# Fitting a Helical Minibinder to a Trafficking Protein Subunit

The starting design is a 76-residue minibinder with two helices, and modelling leaves it uncertain how they sit on the target, a trafficking protein particle complex subunit from Trichinellida. None of the binders described here has been made or assayed; all structures and binding effects are predictions.

Target sequence: MDRSAPKEYYFLIVDRYDCLLYEQEFSAVQKHDPDASHLKQLIAHASLDVVDELSTQQSNMLMKQIDKFNEWTVSAFVLPSGVRFLMLHTCRNDDGIRNFFTEMYETFIKLSMNPFHRPRQPIKCSNFEKKVQLYGRKYLIS

Starting design: MSPEARAIIERLEREAPAVLARMRAAFREFRRLFDQVQAGPPSPAERRALRRQFDIALALYQEHRALRAEINRRLN

Backbone model:
Amino acid sequence: MDRSAPKEYYFLIVDRYDCLLYEQEFSAVQKHDPDASHLKQLIAHASLDVVDELSTQQSNMLMKQIDKFNEWTVSAFVLPSGVRFLMLHTCRNDDGIRNFFTEMYETFIKLSMNPFHRPRQPIKCSNFEKKVQLYGRKYLIS
Amino acid sequence: MSPEARAIIERLEREAPAVLARMRAAFREFRRLFDQVQAGPPSPAERRALRRQFDIALALYQEHRALRAEINRRLN
């Protein structure tokens, strides 16, 4: 099996107004290309129409592989508040992505119960960031 | 909060849905052009159209983010 392309994941949290609350890239190779970064953001946001349409048709929060752009596949997890988790991924890992989303949902709910948390602002909580790294290592990169 | 500050926030909140709608439309057109380019070897015109739409969508995304950030700043 030829492994010439790296496994990549790009996790986003987008609020009900389509504003980015959090983003984290998981990649074996780090690239500094602003256009590539912006492209992934645009792909994620372009798939929100598909996510939102599916949400009107079903009650399941997890939506596996709902969109595809070139090498990127999009999976989603829709919270009752209208907050959406998105994962752009270049490899199939439905179980890992499900587990990652589930753990991040619990983590996000706990963050939302914090009286100092500012909704609709980018997340700047070190404990949250530690959980993202922990679950990324546990379910995505391992 | 002063009546002037409240009036500004209310104006921004009235404007936000239109900017969001324009942003969403730009993302839909970007997706359409992106899929077209991926379906086969793109012509130079198709590459230019995709790049123009990328710029439009990015600018509207940044405009919407700035509008929401301004609203949130005034509320805090």
């Amino acid at each position: 099996m030829d492994r010439s392309a790296p496994k990549e994941y790009y996790f986003l949290i987008v609020d009900r107004y389509d504003c980015l609350l959090y983003e984290q890239e998981f990649s074996a190779v780090q690239k500094h290309d602003p256009d590539a970064s912006h492209l992934k953001q645009l792909i994620a946001h372009a798939s929100l129409d598909v996510v939102d349409e599916l949400s009107t048709q079903q009650s399941n929060m997890l939506m596996k592989q709902i969109d595809k752009f070139n090498e990127w596949t999009v999976s989603a997890f829709v919270l009752p508040s209208g907050v959406r988790f998105l994962m752009l991924h270049t490899c199939r890992n439905d179980d890992g992505i499900r587990n990652f989303f589930t753990e991040m949902y619990e983590t996000f709910i706990k963050l939302s119960m914090n009286p100092f948390h500012r909704p609709r602002q980018p997340i700047k909580c070190s404990n949250f960031e530690k959980k993202v790294q922990l679950y990324g290592r546990k379910y995505l990169i391992s | 909060m002063s009546p002037e500050a409240r009036a500004i926030i209310e104006r921004l909140e009235r404007e936000a849905p239109a900017v969001l709608a324009r942003m969403r439309a730009a993302f839909r057109e970007f997706r359409r052009l992106f899929d077209q380019v991926q379906a086969g070897p793109p012509s130079p015109a198709e590459r230019r159209a995709l790049r123009r739409q990328f710029d439009i969508a990015l600018a509207l995304y940044q405009e919407h983010r700035a509008l929401r950030a301004e609203i949130n700043r005034r509320l805090n």

Each trial alters the template, meaning the best design so far, and is compared with it. Residues belong to the binder unless identified as the target's.

## Side chains along both helices

Trial 1 combines F34M in helix 1 with F54Y in helix 2 and is predicted to be neutral. One ring becomes a flexible chain and the other gains a hydroxyl, but the binder's placement remains uncertain. The template is unchanged.

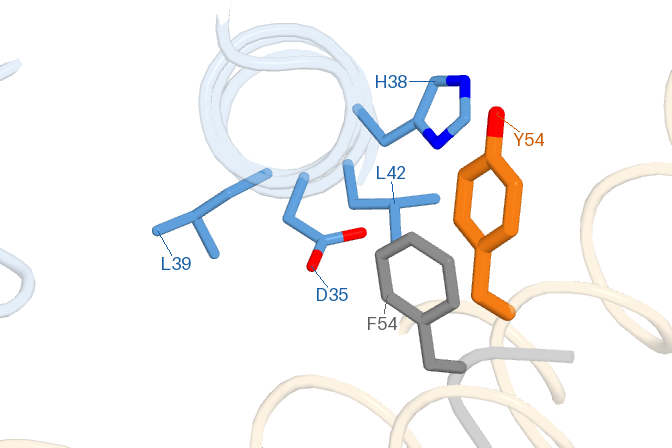
F54Y is shown with target Asp35, His38, Leu39 and Leu42, with the old side chain in gray, the new in orange and the target residues in blue. The close-ups each come from a single predicted structure, whose polar contacts are dashed; the description keeps to bonds found in a majority of the models.

Trial 2, F27A, scores below the template. Reducing this helix 1 ring to a methyl group may remove useful nonpolar surface, although neither design has a reliable pose to confirm it.

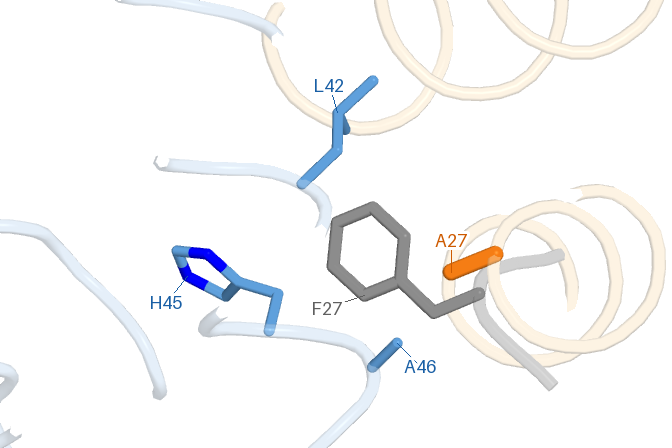
F27A is shown with target Leu42, His45 and Ala46.

In trial 3, R24N, predicted binding is weaker. A long, positive side chain on helix 1 gives way to a short, neutral amide, so either reach or charge could matter.

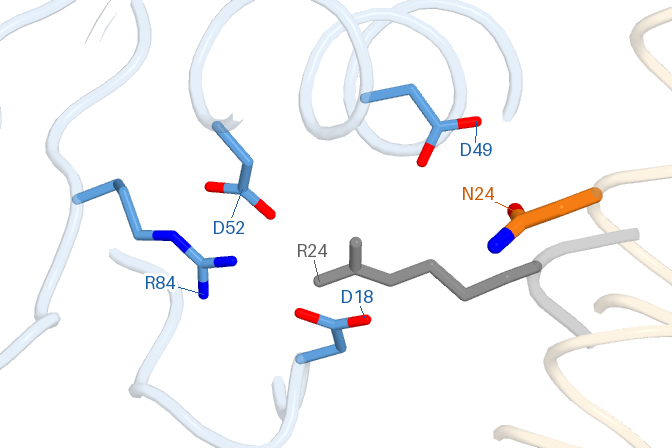
R24N is shown with target Asp18, Asp49, Asp52 and Arg84.

Trial 4 reverses that charge with R24E and is predicted to be deleterious. An acidic neighbor on the target would fit both results, but the poses are too uncertain to identify one.

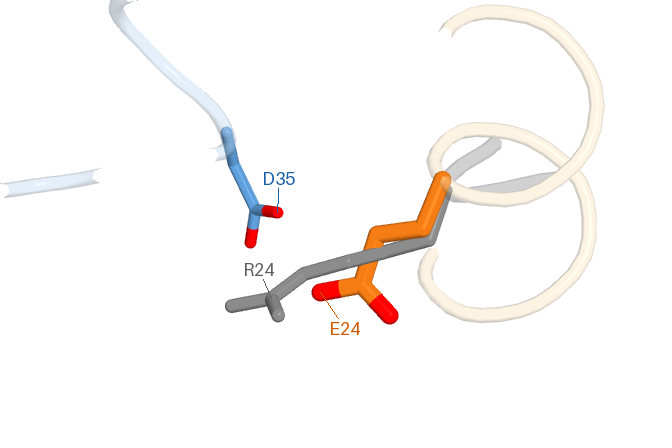
R24E appears with target Asp35, the old binder overlaid on the new pose.

Trial 5 pairs M23H with R24Y, and the modelled interaction gets weaker. Adjacent flexible side chains both become rings. With no dependable contacts, the loss cannot be assigned to either replacement.

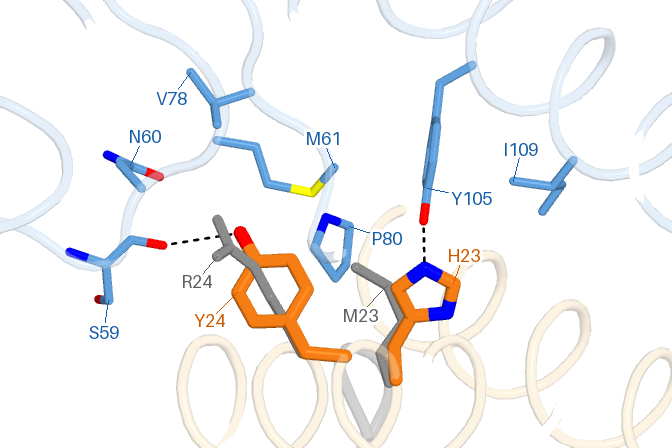
M23H and R24Y appear with target residues including Met61, Val78, Tyr105 and Ile109, the old binder overlaid on the new pose.

Trial 6, N72W, scores about level with the template. A large aromatic group near the end of helix 2 does not settle the binder's position, and it is not kept.

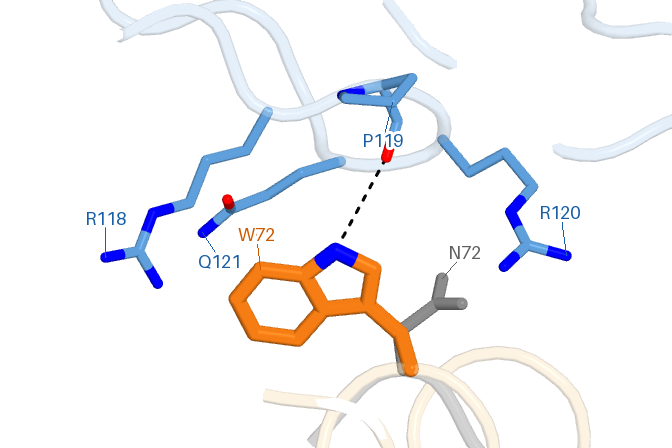
N72W is shown with target Arg118, Pro119, Arg120 and Gln121.

With H64I in trial 7, predicted binding is weaker. Isoleucine removes the hydrogen-bonding ability of this helix 2 side chain, though no partner can be assigned in either design.

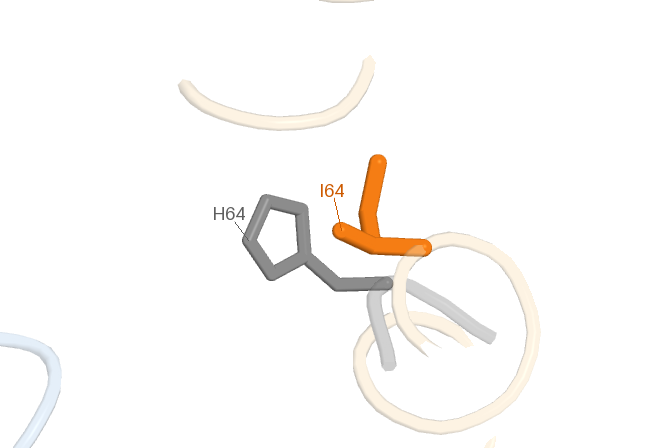
H64I appears with the old binder overlaid on the new pose and no target residue near enough to draw.

Trial 8, F30D, is predicted to be deleterious. Aspartate puts a charge in place of a nonpolar ring and is less favorable in a helix. Either could contribute, but the placement is still unresolved. The starting design remains the template.

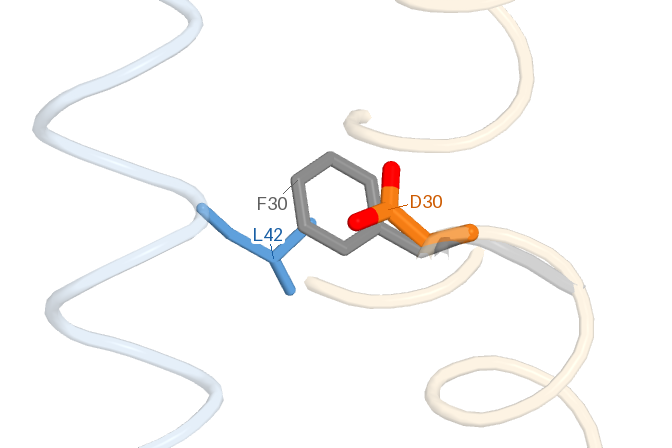
F30D appears with target Leu42, the old binder overlaid on the new pose.

## Helix 1 and the surface around target Ala46

Trial 9 combines R24Y with F27W and scores far above the template. The binder now takes a well-defined position. Tyr24 lies against target Ala46 and Asp49, while Trp27 rests on a hydrophobic patch formed by target Leu39, Leu42, Ile43, Ala46 and Phe69.

Tryptophan's broad indole ring plausibly covers this patch better than phenylalanine, which would also fit the loss with alanine in trial 2. This trial alone cannot divide the credit, and both replacements enter the template.

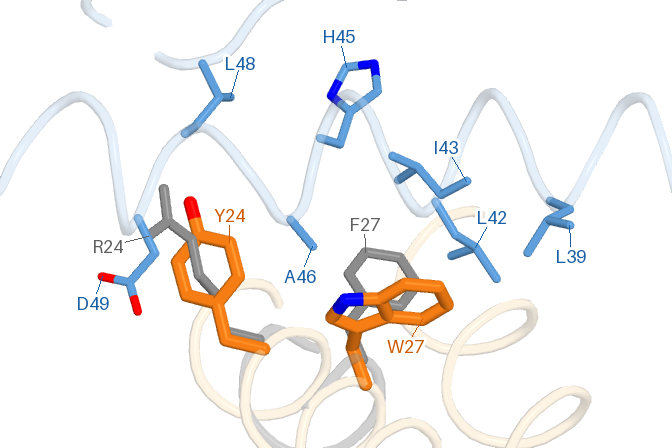
R24Y and F27W appear with target residues including Leu39, Leu42, Ile43, Ala46 and Asp49, the old binder overlaid on the new pose.

## Around target Arg120 and Asp49

In trial 10, I71N, the modelled interaction gets much weaker. Ile71, on helix 2, only grazes target Arg120, yet with asparagine the binder can no longer be placed reliably. So slight a contact does not explain the loss. Asparagine may destabilize the helix or its packing within the binder. Ile71 stays.

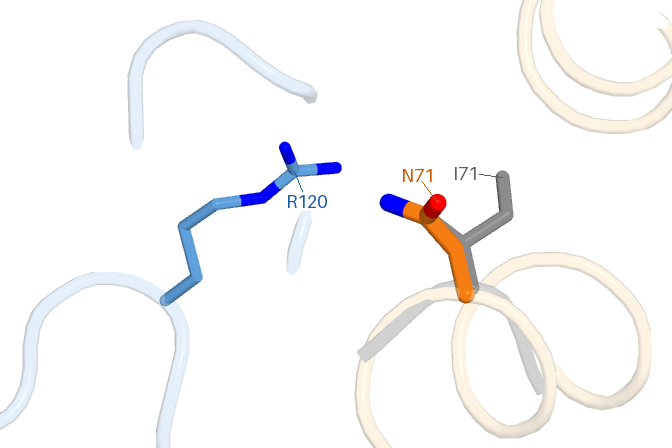
I71N appears with target Arg120, the variant overlaid on the template's pose.

Trial 11 restores arginine with Y24R, and the modelled interface improves. Like tyrosine, Arg24 lies against target Ala46 and Asp49, but it adds a salt bridge to that aspartate and a hydrogen bond to the backbone of target His45. Elsewhere, Asn72 loses its packing against target Arg120. A long, positive side chain appears to suit this site, consistent with the losses for asparagine and glutamate.

This variant becomes the template. It differs from the starting design only by F27W, which isolates tryptophan as the source of the large predicted gain.

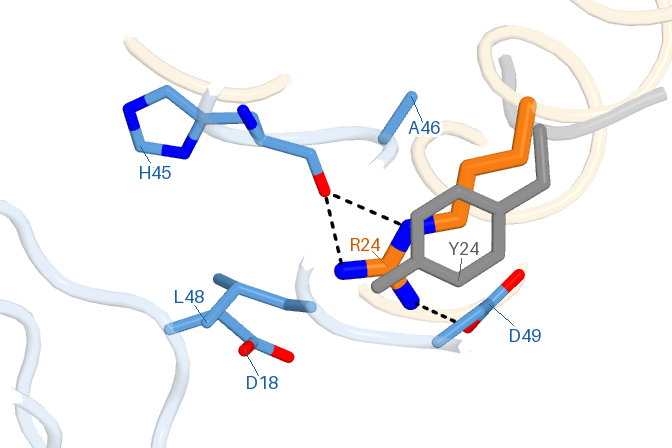
Y24R is shown with target Asp18, His45, Ala46, Leu48 and Asp49.

With R68Q in trial 12, predicted binding is stronger. Arg68, on helix 2, contacts target Tyr17 and Cys19 and hydrogen-bonds to that tyrosine's backbone, but it also holds a positive charge near target Arg120. Gln68 gives up the packing against the tyrosine, keeps the backbone bond and the cysteine contact, and forms a hydrogen bond to target Arg120.

The likely benefit is that a repulsion becomes an attraction. Nearby, Ile71 and Asn72 settle against the same target arginine, although Asn72 loses a hydrogen bond to its backbone and Phe34 loses contact with target Asn70. R68Q is carried forward.

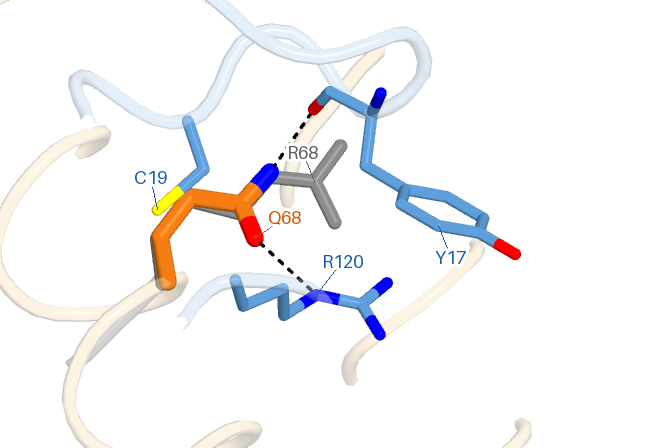
R68Q is shown with target Tyr17, Cys19 and Arg120.

## The target's Asp18 loop and Leu42 helix

Trial 13 repeats H64I on the current template and scores far below it. His64 hydrogen-bonds to the backbone of target Asp18, which an isoleucine side chain cannot do, and the variant has no dependable placement. Together with trial 7, this suggests that the histidine helps hold helix 2 against the target loop. His64 is retained.

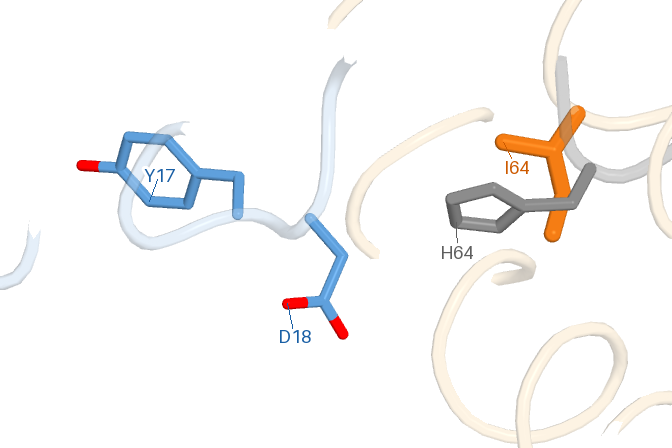
H64I is shown with target Tyr17 and Asp18.

In trial 14, W27R, the modelled interface deteriorates sharply. Tryptophan's contacts with target Leu39, Leu42, Ile43 and Phe69 disappear. Arg27 instead forms salt bridges to target Asp18 and Asp49, lies against target His45 and Ala46, and hydrogen-bonds to that histidine's backbone.

Other contacts shift too. Arg24 pairs with target Asp18, Phe30 meets target Leu42, and Gln38 bonds to target Asn70. Meanwhile, Glu13 loses its salt bridge to target Arg120, and Met23 leaves target Leu42 and His45. The new, mostly polar interactions apparently cannot compensate for lost hydrophobic burial, so the template keeps Trp27.

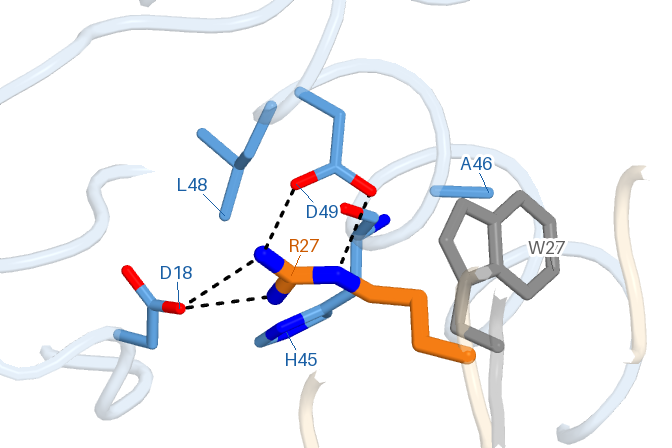
W27R appears with target Asp18, His45, Ala46, Leu48 and Asp49, the old binder overlaid on the new pose.

Trial 15, R28K with Y61M, is predicted to be neutral. Arg28 forms a salt bridge to target Asp49, whereas Lys28 finds no lasting partner. Met61 preserves tyrosine's packing against target Gln41, Leu42 and His45, but not its hydrogen bond to the histidine. Arg65 gains a hydrogen bond to target Gln41, and Arg24 loses contact with target Ala46. The lost interactions may be minor, or the new bond may offset them. Neither replacement is adopted.

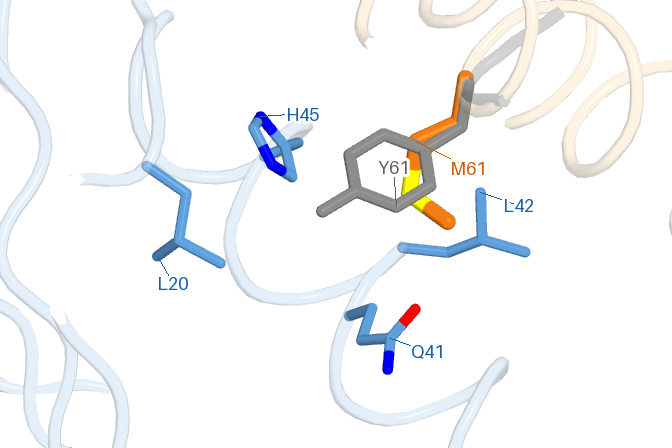
Y61M is shown with target Leu20, Gln41, Leu42 and His45.

With M23L in trial 16, predicted binding is much weaker. Met23, on helix 1, fits against target Leu42 and His45, while Leu23 merely brushes the former. Arg24 gains a salt bridge to target Asp18 but loses its backbone bond to target His45 and its contact with target Ala46. Phe54 also parts from target His38. Although leucine is hydrophobic too, its shorter, branched shape probably cannot reproduce methionine's fit. The template keeps Met23.

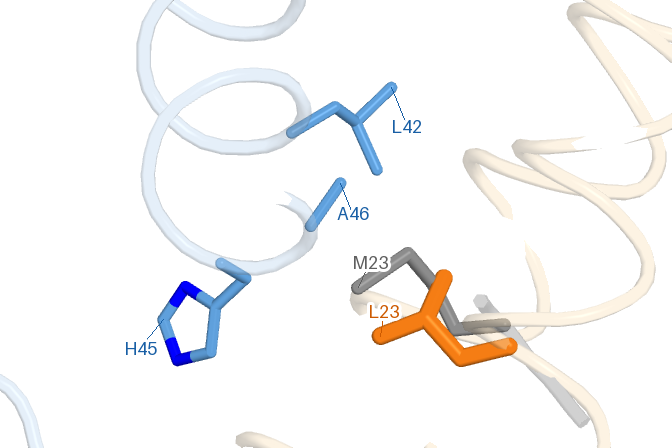
M23L is shown with target Leu42, His45 and Ala46.

## The interface as a whole

The best design is the template from trial 12, carrying F27W and R68Q. It scores far above the starting design, and its interface is modelled with confidence.

Final design: MSPEARAIIERLEREAPAVLARMRAAWREFRRLFDQVQAGPPSPAERRALRRQFDIALALYQEHRALQAEINRRLN

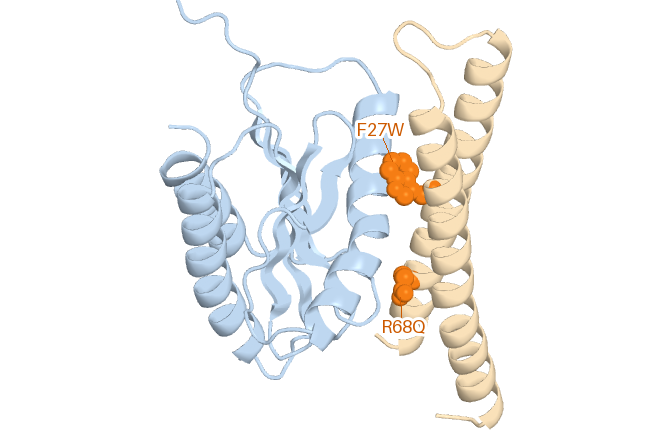
The final complex is shown with the target in pale blue, the binder in pale orange and the F27W and R68Q side chains as orange spheres.

The predictions favor a hydrophobic center, with tryptophan at binder position 27 covering the patch around target Leu42 and Phe69, and flexible methionine at position 23 beside it. Phe30 and Phe34 also meet target Phe69, while Phe54 and Tyr61 line the target helix. Positions 34, 54 and 61 tolerate other bulky side chains in the paired replacements tried.

Around this center, the favored polar groups match their neighbors: arginine at 24 for target Asp49, histidine at 64 for the backbone of target Asp18, and neutral glutamine at 68 beside target Arg120. The predictions argue against a small or charged residue at 27, leucine at 23, aspartate at 30, isoleucine at 64, a positive charge at 68, and asparagine in place of the hydrophobic Ile71.